Q: The target is a NUDIX hydrolase from Cytophagales: MSDIKTFSQKVRVRACGLLEENNSILLLKHNQIGAKGFLWSPPGGGVEFGDNSEETLIREFQEETGLKINISEFLFVNEYIDNRFHAIELFYSVKRVGGVLKLGNDPELAENKQILDDARFITYNEIDAMDRATLHNAFSYFDEPRDIFKIRGHINFINI

The starting minibinder is: MSQAVRQAAEVLEALRAGEEVNPREAFVYLLYGIKRLNEKVRNGEELSPEERELFEEFRRAFYREFVRTDPWDRRNTRHLFGDIKKFEQ

The two are predicted to dock like this:
Amino acid sequence: MSDIKTFSQKVRVRACGLLEENNSILLLKHNQIGAKGFLWSPPGGGVEFGDNSEETLIREFQEETGLKINISEFLFVNEYIDNRFHAIELFYSVKRVGGVLKLGNDPELAENKQILDDARFITYNEIDAMDRATLHNAFSYFDEPRDIFKIRGHINFINI
Amino acid sequence: MSQAVRQAAEVLEALRAGEEVNPREAFVYLLYGIKRLNEKVRNGEELSPEERELFEEFRRAFYREFVRTDPWDRRNTRHLFGDIKKFEQ
Repeated sequence: MSDIKTFSQKVRVRACGLLEENNSILLLKHNQIGAKGFLWSPPGGGVEFGDNSEETLIREFQEETGLKINISEFLFVNEYIDNRFHAIELFYSVKRVGGVLKLGNDPELAENKQILDDARFITYNEIDAMDRATLHNAFSYFDEPRDIFKIRGHINFINI
Repeated sequence: MSQAVRQAAEVLEALRAGEEVNPREAFVYLLYGIKRLNEKVRNGEELSPEERELFEEFRRAFYREFVRTDPWDRRNTRHLFGDIKKFEQ
């Protein structure tokens, strides 16, 4: 943890896409984040001034994965907070309409600072068994991974 | 029992045994176990007797390890405790 800088104290809005094919969801392995130094997460990115969230998702999805997608449906908001990040994430279901899966990069980052290590369709059975410290938190709030497509609303927290 | 709850229970047992655990991992495991069980309650699902006990135990361990002395963690996880004074004794 000594190597991780505290990010600015800004709330970031991100758009994220859930692409299901053949009983699997497309996930990207991000290095240098997560409790174990990497994290599998759906494709997506930060919403920038002037772009709406769906346009952001379509662009980021293609940049990261090579896939062209259409938005099927808005699903839910995931709010994530830890000691480095505060993100409000808009989750959409998406469908592939073109392209071939190819690990992308962030052209604004040098090669040795690229954060994407892998891109794979991961089966629901594998997701169910994955170490939760290496998997995006939205998958940890349900018993069955495929139920992520049935959730609506804001899944951050509840008073007991 | 979901993977999130299972892994939270594993880290709870490690902490109770005095084993060395990575604090960032323990934070995540306990938090995700708490949030999973909290979501069941929010959705109107009944917790089993075992789940009710684990829910309380996860929150006590999480409070002791991370919330009691860290204002940031306290601020950002307070909502998971209901009456947080119950855990301050």

A: All structures and binding changes discussed here are computed predictions, not laboratory measurements.

Q: The binder swaps S2V and R24M would impair recognition of the target. True?

A: True, predicted recognition is badly impaired, so the start remains the working design. Binder Arg24 originally rests against target Ala35, near the like charge of target Arg84, while binder Ser2 grazes target Asp143. Methionine might ease that repulsion, but the candidate cannot be placed reliably, leaving the loss unexplained.

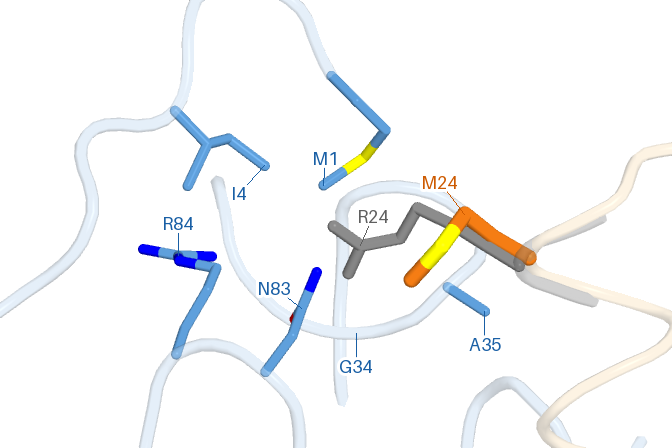
R24M overlaid on the earlier pose near target Ala35 and Arg84, with the old side chain gray, the new one orange and target residues blue. Throughout, dashed lines are the polar contacts of just the one model drawn; the text follows the consensus of the predictions, so the two can differ.

Q: Is the candidate with S2E and E39H predicted to strengthen or weaken binding?

A: To weaken it greatly. Binder Ser2 and Glu39 only brush target Asp143 and Tyr141, respectively. A glutamate near that aspartate could be repelled, but there is no trustworthy pose to show which swap is responsible.

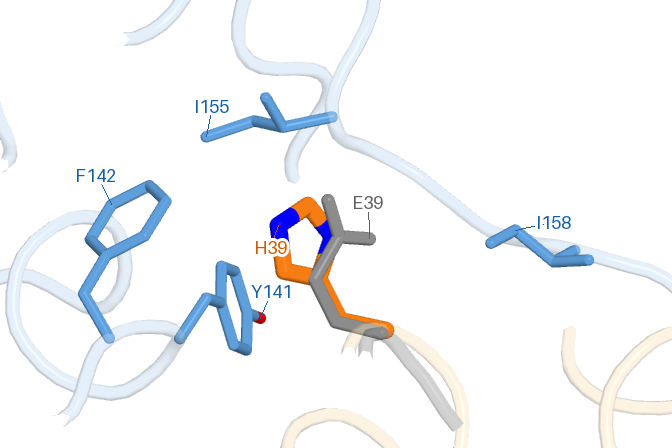
E39H overlaid on the earlier pose, near target Tyr141 and Phe142.

Q: True or false: L31Q with K35I would cost the binder some binding.

A: False; it gains predicted binding, and both swaps enter the working design. Binder Lys35 lies against target Tyr141 and hydrogen-bonds to the backbone of target Asn156. Isoleucine gives up that bond but meets both Tyr141 and Phe157 of the target, rings that plausibly suit a nonpolar neighbor. Binder Gln31 just reaches target Phe157, where leucine has no steady contact. Either swap could supply the gain.

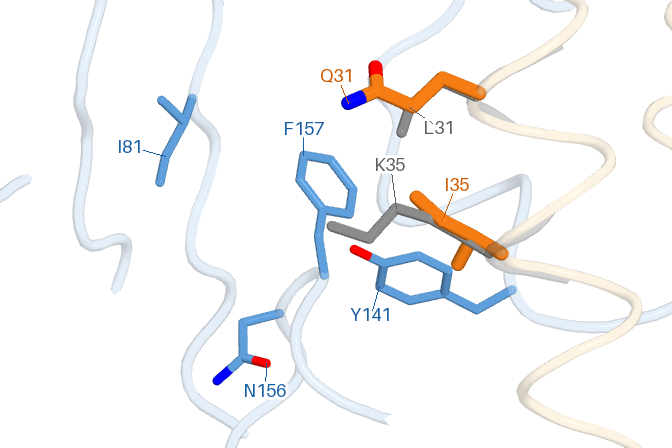
K35I and L31Q with target Tyr141, Asn156 and Phe157.

Q: Does E25D with R36E help or hurt?

A: It hurts predicted binding severely, and no reliable pose remains. In the working design, binder Arg36 forms a salt bridge with target Asp143 and leans on target Phe142, so reversing its charge probably turns attraction into repulsion. Shortening binder Glu25, which touches target Lys36, may also contribute.

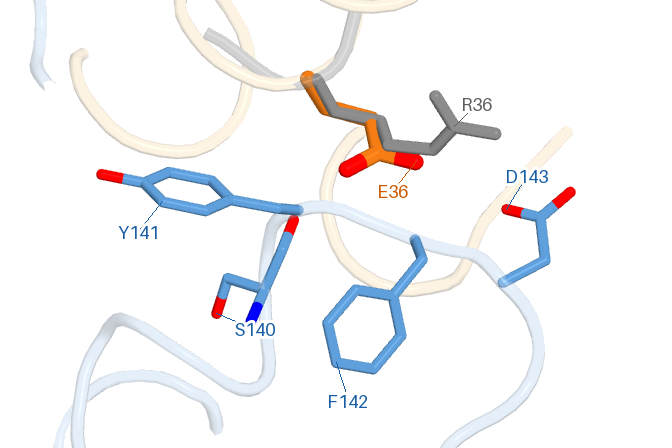
R36E overlaid on the earlier pose, near target Phe142 and Asp143.

Q: How does the candidate with Y32L and E39F compare with the working design in affinity?

A: It is predicted to outperform it, and both swaps are kept. Binder Leu32 covers the same target residues as the tyrosine, Arg132, Asn137 and Ser140, with less bulk. Binder Phe39 packs against target Tyr141 and Ile155, replacing glutamate's glancing contact, and binder Arg36 recovers a hydrogen bond to the backbone of target Tyr141. An easier fit and added nonpolar contact may both matter.

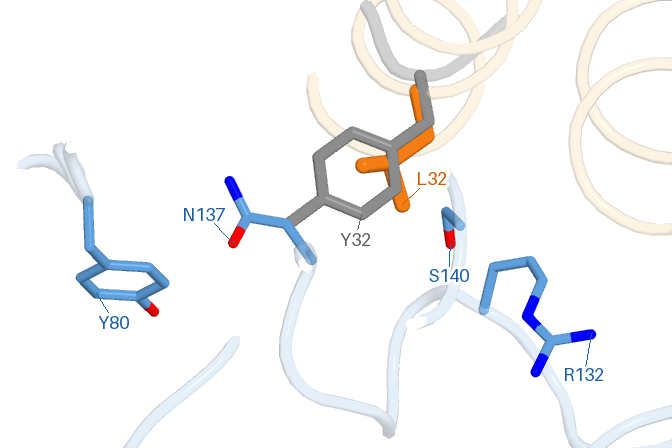
Y32L with target Arg132, Asn137 and Ser140.

Q: D73V would impair recognition. True?

A: Not true; modelled recognition improves greatly, and the working design takes on Val73. The binder's aspartate has no steady target contact, and valine only skims target Ile158 and Ile160. However, the pose shifts, bringing binder Phe27 onto target Ile158, Asn159 and Ile160, while binder Phe39 leaves target Ile155. Removing a charge beside the target's nonpolar C-terminal stretch may be what lets the binder settle there.

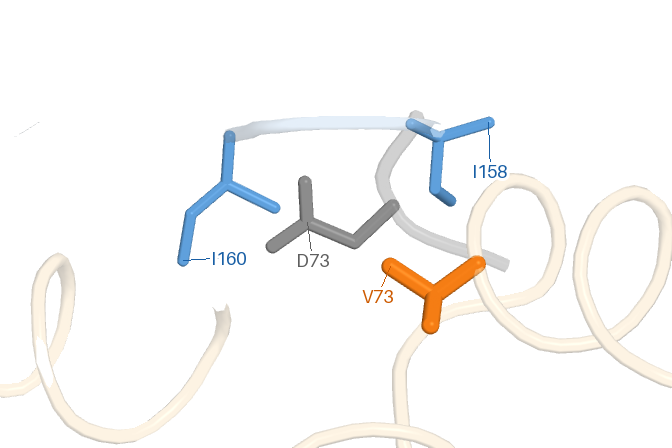
D73V with target Ile158 and Ile160.

Q: Are F39M and W72R together predicted to strengthen or weaken binding?

A: To weaken it. Binder Phe39 now sits against target Tyr141 and Phe142, whereas methionine makes only faint contacts. Binder Trp72 covers target Ile81 and Ile158; arginine instead touches target Ile160 and hydrogen-bonds to target Asn83. The new bond apparently cannot repay the loss of two aromatic surfaces.

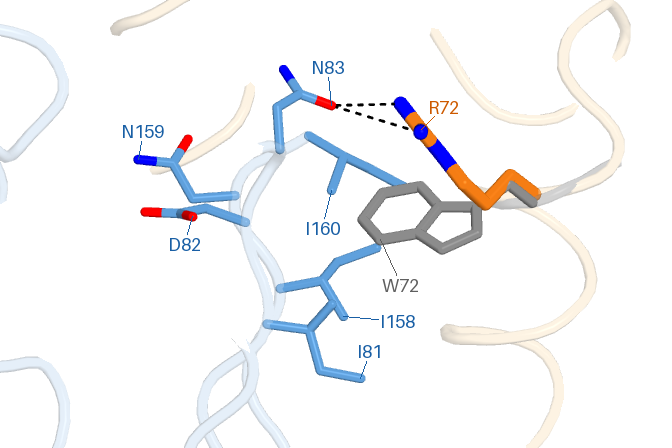
W72R with target Ile81, Asn83, Ile158 and Ile160.

Q: True or false: S2N with F27V would cost some binding.

A: False; predicted binding is about the same, and the working design is unchanged. Binder Val27 keeps contact with target Ile160 but lacks phenylalanine's reach to Ile158 and Asn159. Meanwhile binder Val73 closes on target Ile158, and binder Asn2 hydrogen-bonds to target Asp143, which serine simply rests against. Gains and losses may cancel.

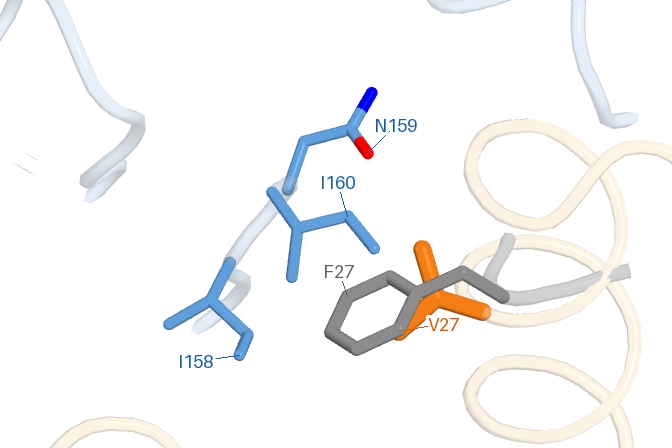
F27V with target Ile158, Asn159 and Ile160.

Q: Does S2R with Q31R help or hurt?

A: It hurts a great deal in the prediction. Binder Gln31 lies on target Phe157 and hydrogen-bonds to the backbone of target Ile158. Arginine there meets target Tyr80 instead, the pose shifts, and binder Phe27 and Val28 lose contacts with the target's C-terminal strand. That disruption seems to outweigh the salt bridges binder Arg2 gains with target Asp128 and Glu144.

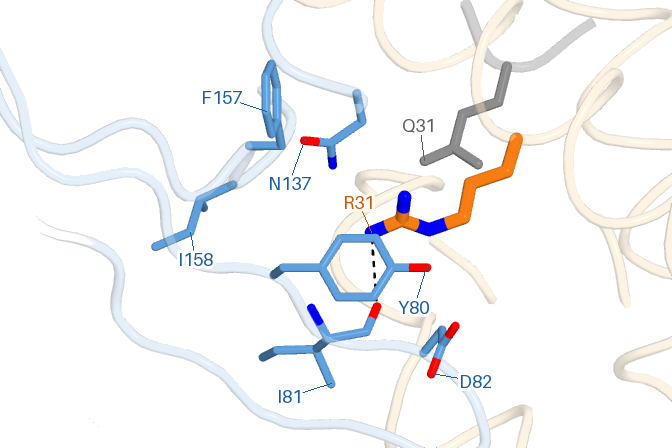
Q31R with target Tyr80, Phe157 and Ile158.

Q: How does affinity with Q7K and E25L compare with the working design's?

A: It is expected to fall short. Binder Gln7 hydrogen-bonds to target Asp131 and the backbone of target Arg132; lysine holds no steady contact, despite a charge that complements aspartate. Binder Leu25 keeps glutamate's contact with target Lys36 and adds target Ala35, but binder Tyr29 loses its bond to that lysine. The missing hydrogen bonds are a likely cost.

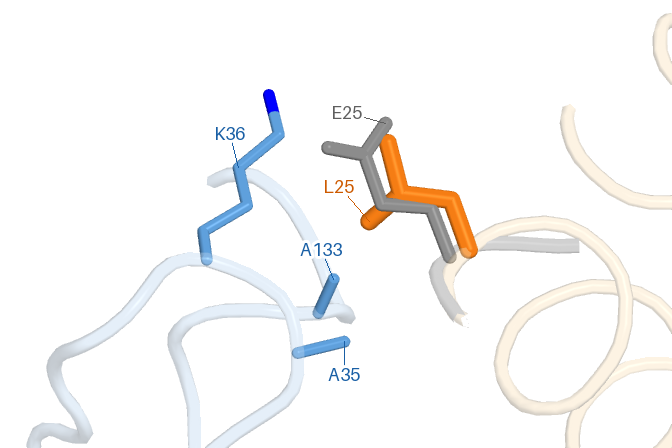
E25L with target Ala35, Lys36 and Ala133.

Q: Q7M with V28Q would impair recognition. True?

A: True, computed recognition drops sharply. Binder Met7 touches target Asp131 and Arg132 but cannot reproduce glutamine's hydrogen bonds. Binder Val28 nestles against target Ala133 and Phe157; glutamine there leaves Ala133 and bonds to the backbone of target Ala35. The pair may put a nonpolar group in a polar site and a polar group in a nonpolar one.

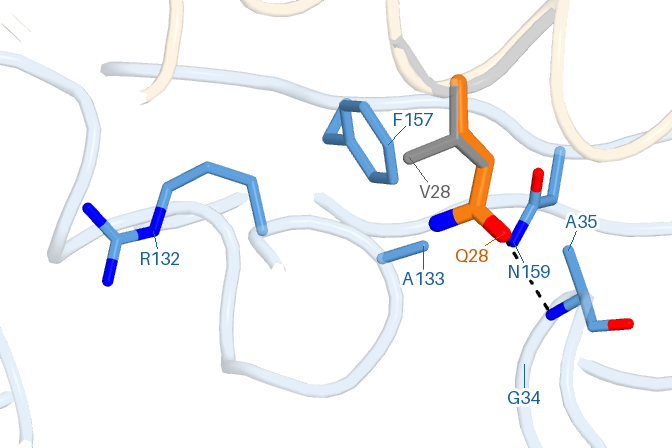
V28Q with target Ala35, Ala133, Phe157 and Asn159.

Q: Is the candidate with F27Y and F39L predicted to bind more strongly or more weakly?

A: Much more weakly. Binder Tyr27 keeps phenylalanine's contacts and adds a hydrogen bond to the backbone of target Ile158. Binder Leu39 holds target Tyr141 but loses Phe142, and binder Phe66 leaves target Ile160. Reduced packing may contribute, though the contacts do not fully explain so large a drop.

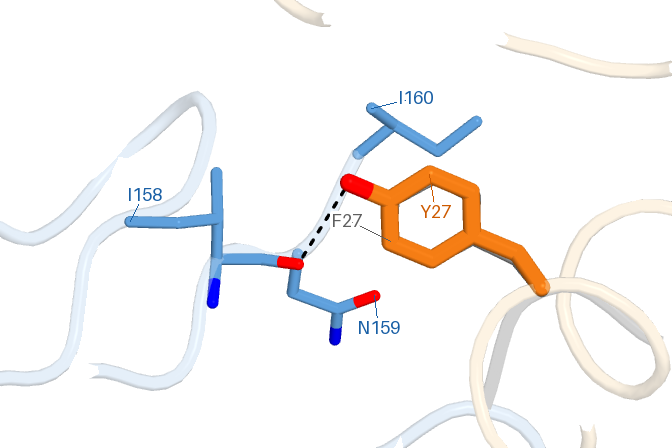
F27Y with target Ile158, Asn159 and Ile160.

Q: True or false: F27L with L32P would cost some binding.

A: True, much of the predicted binding is lost. Binder Pro32 lacks leucine's contacts with target Arg132 and Asn137, and binder Leu27 no longer reaches target Ile158. Proline has no backbone amide hydrogen and may distort the binder's second helix, consistent with nearby Arg36 losing its bond to target Tyr141.

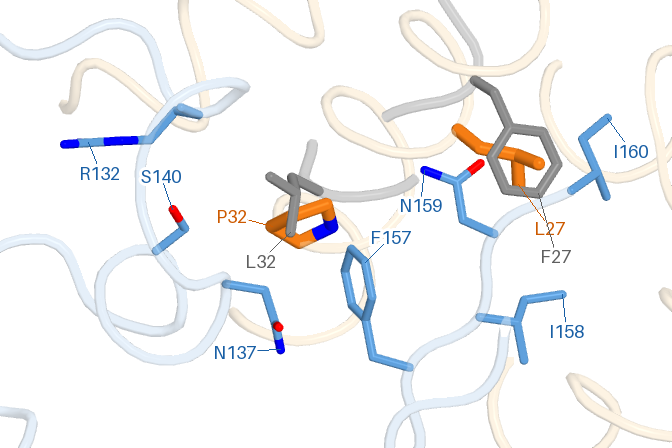
L32P and F27L with target Arg132, Asn137, Ser140 and Phe157 through Ile160.

Q: Does Y29K with V73H help or hurt?

A: It hurts modelled binding heavily. Binder Tyr29 hydrogen-bonds to target Lys36 and Asp131 and rests on target Ala133, while lysine finds no lasting partner. The pose shifts, and binder Ser2 and Gln3 lose contacts too. Binder His73, like valine, only grazes the target, which suggests the tyrosine matters more, although position 73 can itself influence the pose.

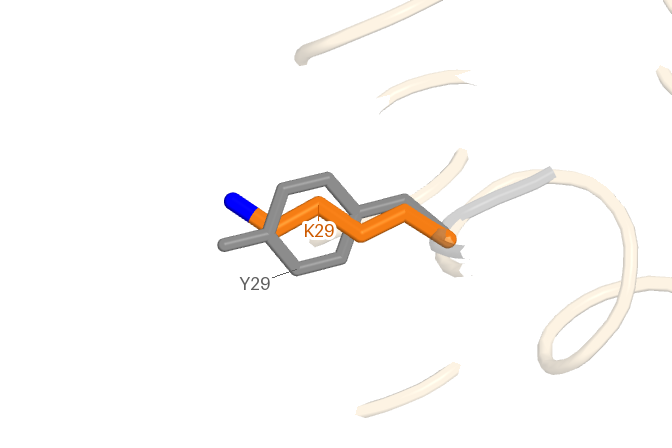
Y29K with the old binder overlaid on the new pose and no target residue near enough to draw.

Q: How does the candidate with R24S and V73M compare with the working design?

A: Its predicted affinity is lower. Binder Arg24 lies against target Ala35 and hydrogen-bonds to the backbone of target Ile160; the short serine barely reaches the alanine. Binder Met73 packs more fully than valine on target Ile160, but binder Phe66 and Thr77 lose their contacts nearby, possibly crowded out.

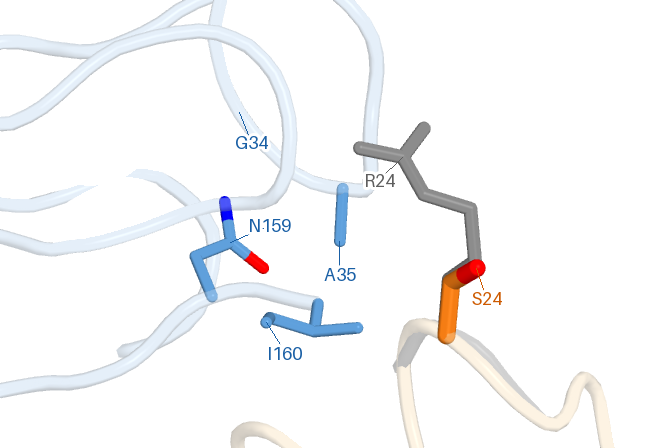
R24S with target Ala35 and Ile160.

Q: F39Y would impair recognition. True?

A: Not true; predicted recognition stays steady, and the working design keeps Phe39. Either ring sits against target Tyr141 and Phe142, so the hydroxyl appears tolerated without adding anything.

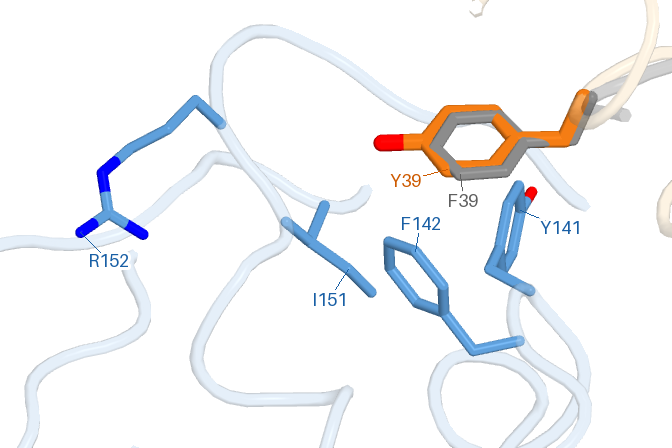
F39Y with target Tyr141 and Phe142.

Q: Is L32F predicted to strengthen or weaken binding?

A: To weaken it. Both side chains contact target Arg132, Asn137, Ser140 and Phe157, so the partners alone do not explain the difference. A rigid ring may fit less comfortably than leucine, which agrees with the earlier gain when tyrosine is replaced here alongside E39F.

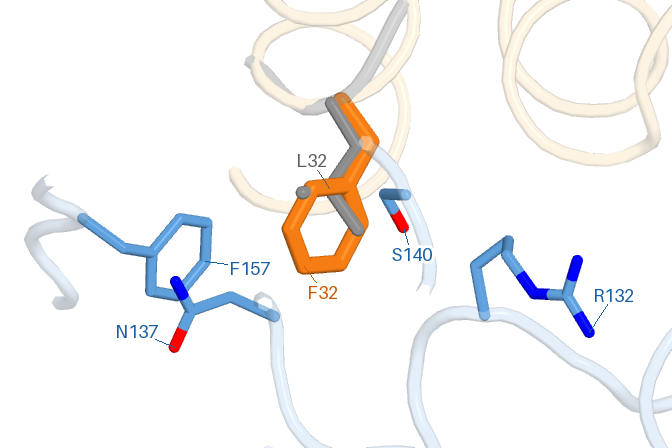
L32F with target Arg132, Asn137, Ser140 and Phe157.

Q: True or false: V28F with Q31N would cost some binding.

A: True, and the predicted loss is large. Binder Phe28 keeps valine's partners and adds target Arg132. Binder Asn31 retains the bond to the backbone of target Ile158 but loses glutamine's contact with target Phe157. Binder Tyr29 also loses its bond to target Lys36, and binder Leu32 leaves target Asn137, hinting that the larger ring unsettles its neighbors.

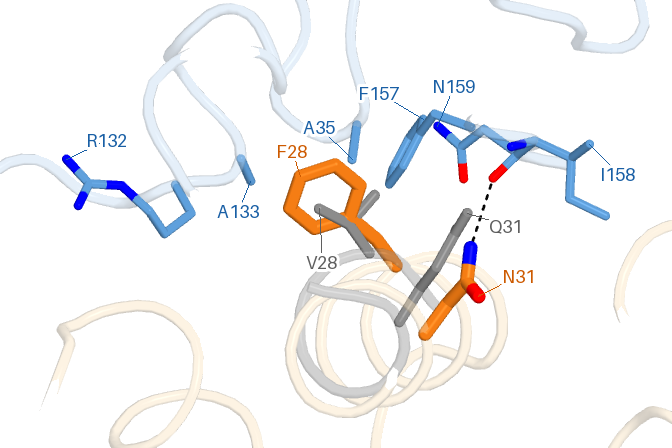
V28F and Q31N with target Arg132, Ala133, Phe157 and Ile158.

Q: Which design ranks highest overall?

A: The one carrying L31Q, Y32L, K35I, E39F and D73V. It has a confidently modelled interface and is predicted to bind far better than the start.

Its sequence is: MSQAVRQAAEVLEALRAGEEVNPREAFVYLQLGIIRLNFKVRNGEELSPEERELFEEFRRAFYREFVRTDPWVRRNTRHLFGDIKKFEQ

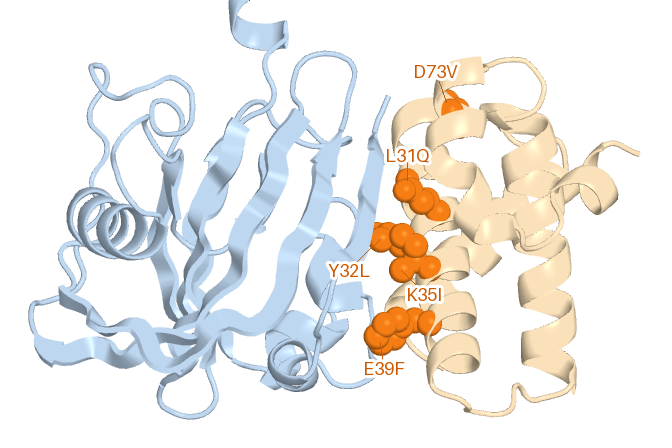
The whole complex, with the target pale blue, the binder pale orange and side chains that differ from the start as orange spheres.

Q: What does this target want from a binder?

A: The predictions favor an interface centered on the binder's second helix, with modestly sized nonpolar side chains: Val28 and Leu32 around target Phe157, and Ile35 on target Tyr141. They favor phenylalanine or tyrosine at binder position 39, against target Tyr141 and Phe142. Near target Ile158 and Ile160 they prefer valine to aspartate at binder position 73, the largest gain from a lone swap, with binder Phe27, Phe66 and Trp72 providing the packing.

Around this core, they favor keeping specific polar partners: binder Gln7 and Tyr29 for target Asp131, binder Arg36 for target Asp143, and binder Gln31 and Arg24 for the target's C-terminal backbone.

They argue against a ring or proline at binder position 32, a bulky or polar residue at 28, arginine at 31, an acid at 36, and lysine at 7 or 29. Apart from phenylalanine at 32, those warnings come from paired swaps, so each position's share remains uncertain.